# A helical minibinder against a Bacteroidota CRISPR-associated protein

The target is a CRISPR-associated protein from Bacteroidota, or possibly one domain of it. Its site spans helices, strands and loops, combining nonpolar and aromatic side chains with several arginines.

Target sequence: MLLNLSNHPSSSWPAKQVSLANELYGEIQDMPFPQIDPMMDEAGIQALASDYLQKILAINPKAVHLMGELTFSFELVQMLKNHGITVISSTTHRTTQEHPDGTKISKFEFVRFRHYWP

The starting binder has 84 residues: SQEEEDERAVSDLFETLELLNAGDEFAAGELMDKAEKMTERQIEIFVRRFRDRVENQPEYGYPPAIVRFILEFAQYLLDKLRNQ

A model of the two together, with the target as the first chain:
Amino acid sequence: MLLNLSNHPSSSWPAKQVSLANELYGEIQDMPFPQIDPMMDEAGIQALASDYLQKILAINPKAVHLMGELTFSFELVQMLKNHGITVISSTTHRTTQEHPDGTKISKFEFVRFRHYWP
Amino acid sequence: SQEEEDERAVSDLFETLELLNAGDEFAAGELMDKAEKMTERQIEIFVRRFRDRVENQPEYGYPPAIVRFILEFAQYLLDKLRNQ
């Protein structure tokens, strides 16, 4: 089972991303990414990451797909790796189009899953 | 030339870093993907310039978490390349 901890619920993933996740990890469960108070200090971030670590350990997923606010994500990645839990992200190909009125539109194509680091 | 390839790779990685610093949620994965394709020398150039920005150009505004992420990931890659 893949635990998706991000702001992108699996219902919004393109079919090939869902298919690859199912192939590698089985079923997908979504866990909403927490709102990170911009006033939160480093101790607060560590405490919040520890809270999520306990939730994740209780679920015991095959892997955690983690994308979001970097300070929380980076703390949690370290904690998950220390407990032997696989942590991955998604890579995308970004295409940015600039329209004649000056607006910019970025489109993202899913490429693969990537381990944060071994 | 080797210098032109190095400058292109390093500049491209800095462009992705600026997306990360702006809060782009896809930029961390892109940054890791690009950096894994770089040579040891290119990563060393990037790290040297990144440290200079952190120490001497505070207008870039890199929060501590981004600094820690970049330096830890770069060190991981350098260790991997040196231990091949």

All structures and binding effects described here come from computation, and none has been measured in the laboratory. Each trial is compared with the running best, which is initially the starting design.

## Helix 2 and the target's arginines

The first trial, M32R, gives a predicted loss. In the binder's helix 2, M32 rests against target R114 and Y116, and with arginine there the complex cannot be modelled reliably. A positive charge beside R114 is a plausible cause, though the new contacts are unknown.

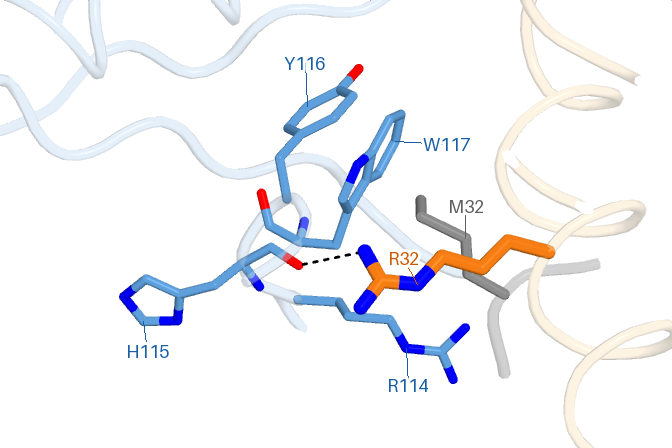
M32R near target R114, Y116 and W117, with the old side chain gray, the new one orange and target residues blue. Throughout, dashed lines are the polar contacts of just the one model drawn; the text counts only contacts that most of the models share.

E30S also brings a predicted loss. Binder E30, in the same helix, lies against target R94 and forms a salt bridge with it. Serine is short and neutral, so it cannot replace that pairing, which may be why the binder's placement becomes uncertain.

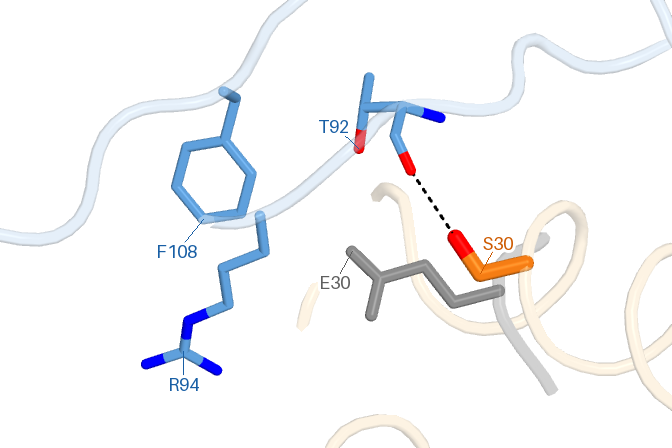
E30S beside target T92, R94 and F108.

## Helix 4 and the loop before helix 2

With E72K, the result is a predicted loss. E72, on binder helix 4, hydrogen-bonds to target Q78, while the lysine variant has no dependable bound structure. Charge reversal may be unwelcome here, but the contacts alone do not establish that.

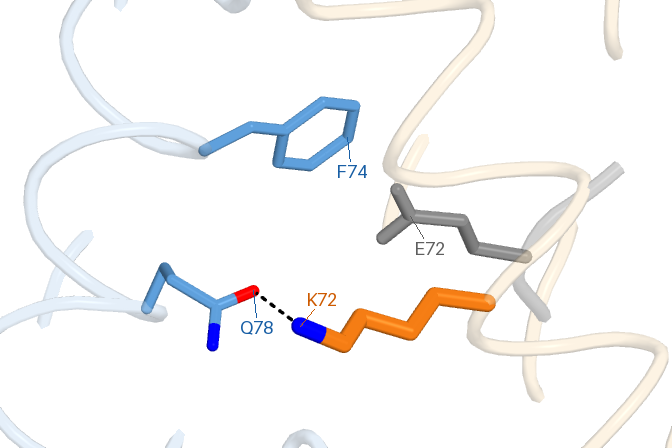
E72K with target F74 and Q78.

The triple swap E25Y/E30Q/F69W yields a predicted loss. It alters the binder's loop residue that hydrogen-bonds to target H8, neutralizes the partner of target R94, and enlarges a helix 4 ring seated against target L70, F74 and W117. The resulting complex is uncertain, and no one swap can be blamed.

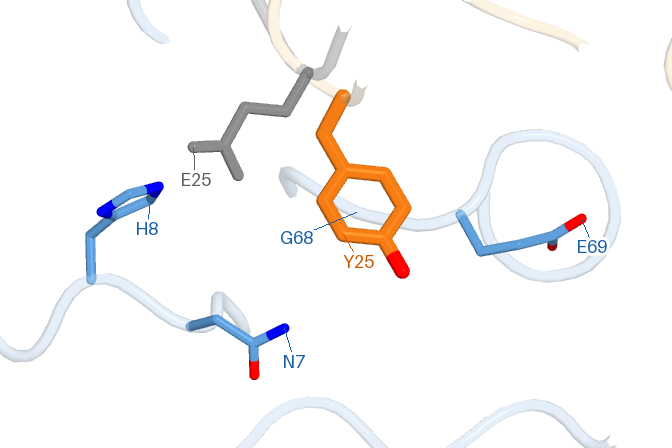
E25Y near target N7, H8, G68 and E69.

Y76F produces a predicted loss. Y76, on binder helix 4, lies against target W117 and P118. Phenylalanine keeps the ring and drops only the hydroxyl, yet the model no longer settles on a binding position. The contacts do not explain this.

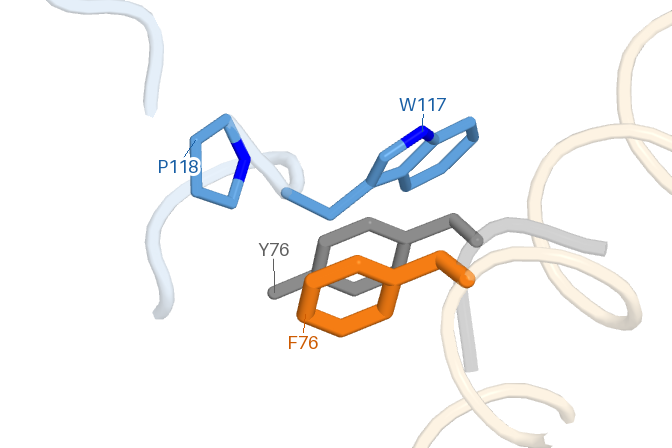
Y76F against target W117 and P118.

For D24E, the outcome is a predicted loss. Binder D24 makes a salt bridge from the loop to target R94. Glutamate retains the charge but adds a methylene, and the docking becomes unreliable, suggesting that reach or loop geometry matters as well as charge.

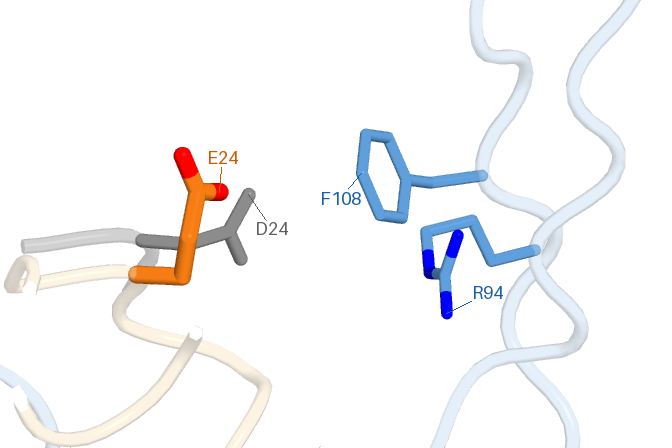
D24E beside target R94 and F108.

Next door, E25R leads to a predicted loss. Binder E25 touches target H8 and hydrogen-bonds to it, whereas the arginine variant cannot be placed with confidence. Exchanging a hydrogen-bond acceptor for a positively charged donor probably suits this histidine poorly.

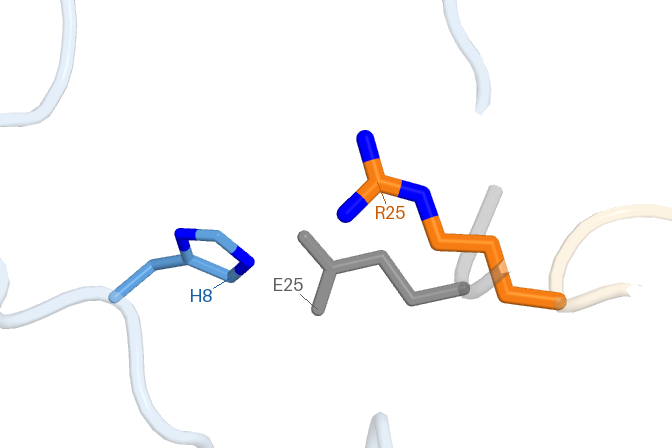
E25R next to target H8.

## The faces of helices 2 and 4

G29A delivers a predicted gain and becomes the running best. Glycine in binder helix 2 only grazes target T91 and R114, while alanine's methyl group settles against T91. Elsewhere, binder D33 acquires a salt bridge to target R112, and binder F69 reaches target Y116. The methyl probably fills a small gap, and alanine's preference for helices may also steady this segment.

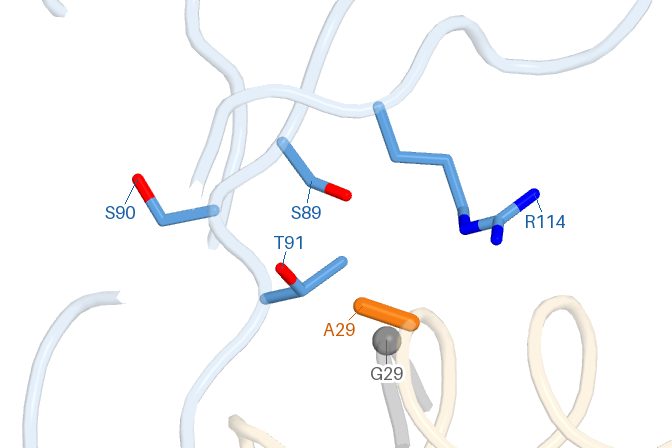
G29A facing target S89, S90, T91 and R114.

F73Q results in a predicted loss. F73, on binder helix 4, packs against target W117. Glutamine offers a flexible polar group in place of a broad nonpolar ring, which likely explains why no well-defined complex emerges.

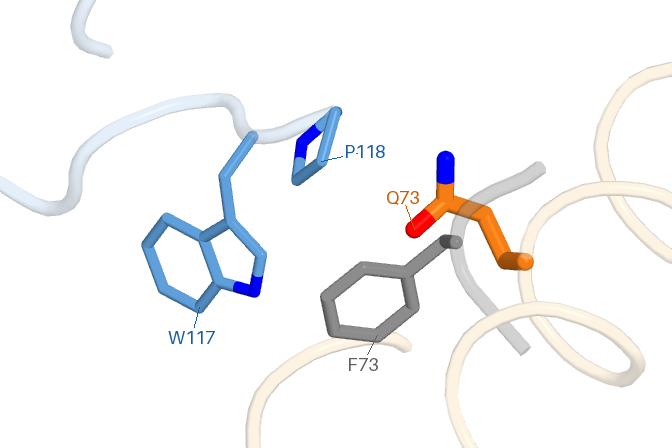
F73Q near target W117 and P118.

Tried alone, E30Q is a predicted loss. Glutamine has nearly the shape of binder E30 but cannot form its salt bridge to target R94, and the bound arrangement is again doubtful. Together with the serine result, this points to a need for negative charge.

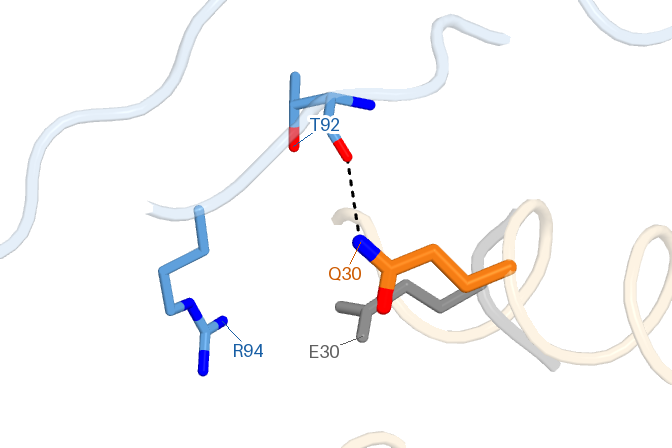
E30Q beside target T92 and R94.

F26H leaves predicted binding essentially unchanged, so it is not kept. At the start of binder helix 2, histidine meets target M67, T92 and F108 just as phenylalanine does. A smaller, more polar ring appears adequate.

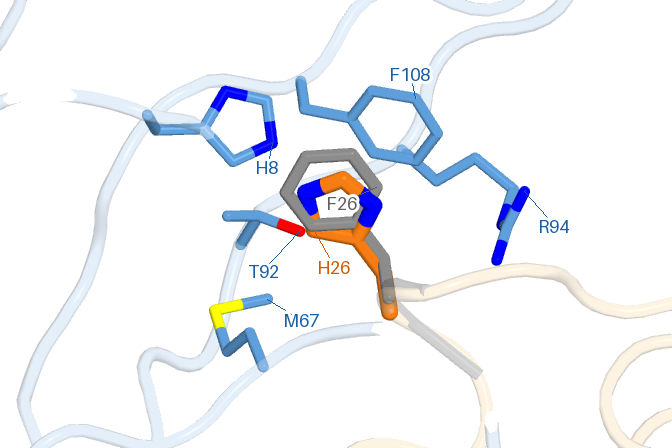
F26H among target H8, M67, T92, R94 and F108.

A large predicted loss follows F26K/M32S/F69I. The binder gives up the ring against target M67, T92 and F108, the methionine against target R114, Y116 and W117, and the ring against target F74, Y116 and W117. No trustworthy complex remains. Removing so much nonpolar surface is a likely cause, but the individual effects cannot be separated.

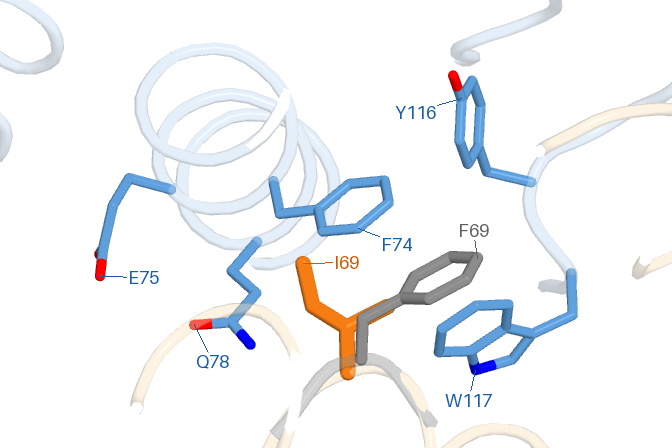
F69I, with the variant laid onto the earlier design's pose, near target F74, E75, Q78, Y116 and W117.

M32W/P64R/A65N likewise gives a large predicted loss. Tryptophan adds bulk where binder M32 meets target R114, Y116 and W117. On binder helix 4, P64 against target E42 and A65 against target T71 both become larger and polar. Crowding is possible, though the binder's position is too uncertain to show where.

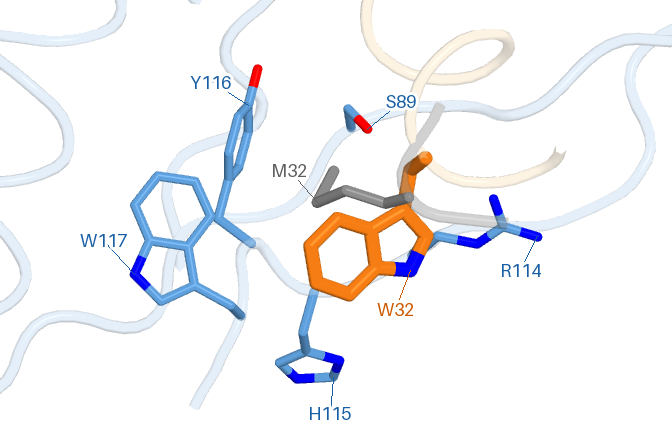
M32W near target S89, R114, Y116 and W117.

## Around target L70 and F74

G23D/A28Q/E72N comes out as a predicted loss. In the running best, binder G23 in the loop skims target L70, binder A28 in helix 2 rests on target F74, and binder E72 only brushes target Q78 and W117. The swaps put polar groups near nonpolar surface and remove the charge at position 72. Any of these could contribute, and the model offers no reliable new contacts.

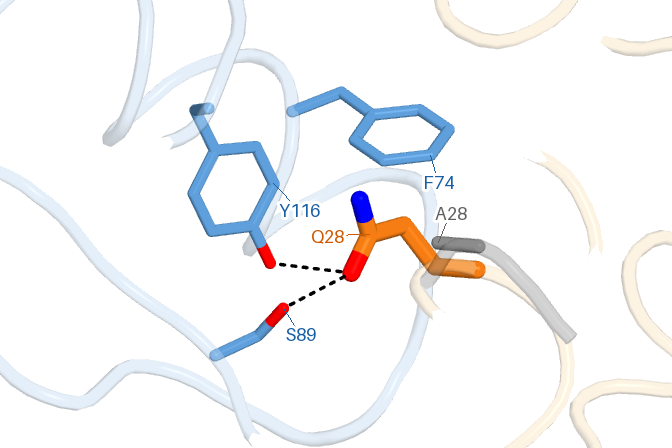
A28Q beside target F74, S89 and Y116.

L20I gives a large predicted gain, making it the new running best. In binder helix 1, isoleucine touches target L70 and F74, as leucine does. Binder D33 actually stops packing against target R114, and binder I66 leaves target L70. Isoleucine's branch nearer the backbone may fit better, but the contacts do not account for so large an effect.

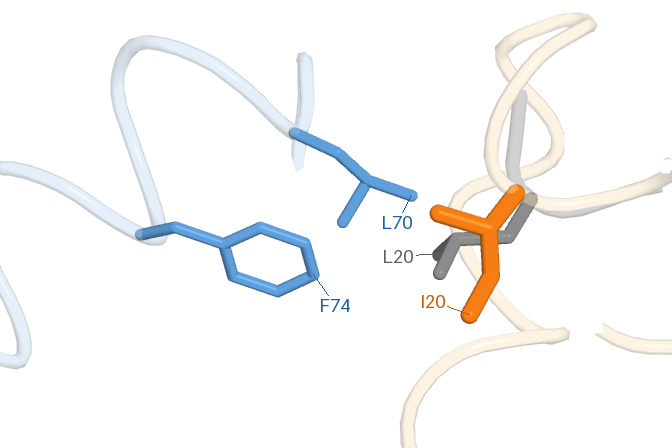
L20I against target L70 and F74.

The combination F26H/A28P/E72D earns a predicted gain, and all three swaps are carried forward. Binder H26 keeps target M67 and F108 but loses T92. Binder P28 adds target L70 to alanine's contact with F74. Binder E72, which in the preceding design hydrogen-bonds to target Q78 and rests on W117, becomes an aspartate that scarcely reaches W117.

Proline is often tolerated in a helix's first turn, and its extra nonpolar contact could help. F26H alone made little difference earlier, but this trial does not isolate the source of the gain. It does suggest that the Q78 hydrogen bond is dispensable.

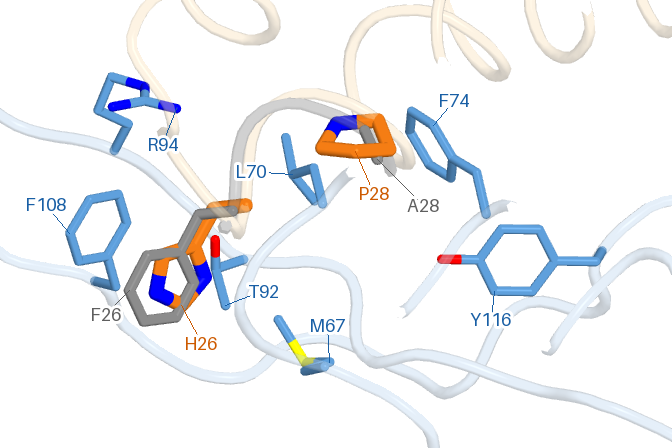
F26H and A28P with target M67, L70, F74, T92 and F108.

## Beside target T91 and the C-terminal residues

A29Y causes a large predicted loss. Binder A29 sits against target T91, whereas tyrosine reaches target M67, S89 and Y116 and hydrogen-bonds to Y116. Meanwhile, binder I20 loses target L70 and F74, and binder E25 loses target G68. The ring seems to displace the binder from its seat, so a space that welcomes a methyl group may hold little more.

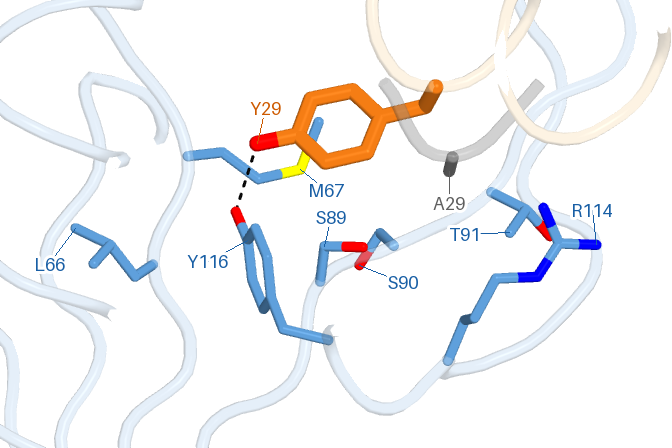
A29Y among target M67, S89, T91, R114 and Y116.

Repeated on the current running best, Y76F makes no appreciable predicted difference and is not adopted. Binder F76 keeps tyrosine's contacts with target W117 and P118. The hydroxyl appears unnecessary here, and the earlier loss shows that a swap's predicted effect can depend on the surrounding design.

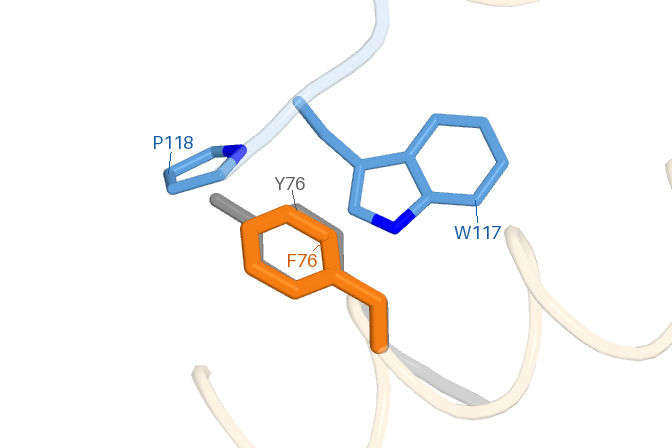
Y76F alongside target W117 and P118.

## The whole interface

The best design overall carries L20I/F26H/A28P/G29A/E72D. It has a confidently modelled interface and a large predicted gain over the start.

Final sequence: SQEEEDERAVSDLFETLELINAGDEHAPAELMDKAEKMTERQIEIFVRRFRDRVENQPEYGYPPAIVRFILDFAQYLLDKLRNQ

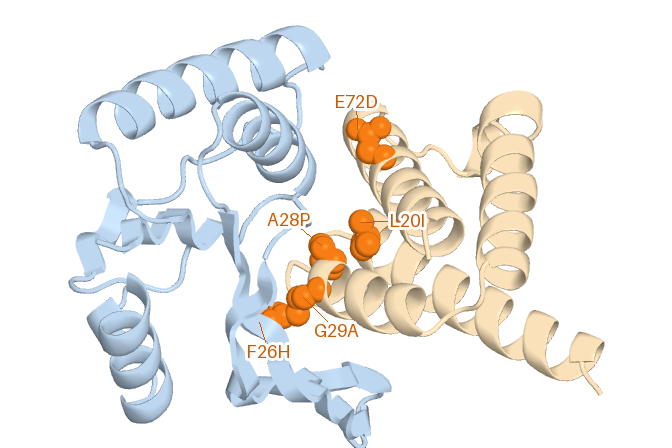
The final complex, with the target pale blue, the binder pale orange and the side chains that differ from the start as orange spheres.

The predictions favor closely fitted nonpolar side chains surrounded by acidic ones. Target L70 and F74 are covered by binder I20, preferred over leucine, and by P28, whose benefit appears only in combination. Target T91 suits alanine at binder position 29 better than glycine or tyrosine. Binder M32 and the aromatic rings at 69, 73 and 76 cover the target's Y116, W117 and P118 region. Either phenylalanine or histidine serves at binder position 26, and either tyrosine or phenylalanine at 76 in the final design.

For target R94, the predictions favor aspartate at binder position 24 and glutamate at 30, with binder E25 hydrogen-bonding to target H8. The model also pairs binder D33 with target R112 and R114, binder E36 with R114, and binder R68 with target E42 and E75, though no trial changes those binder residues. The changes to avoid, on these predictions, are positive charge at binder positions 25, 32 or 72, neutralizing 30, lengthening 24, replacing the ring at 73 with a polar chain, and adding a bulky ring at 29.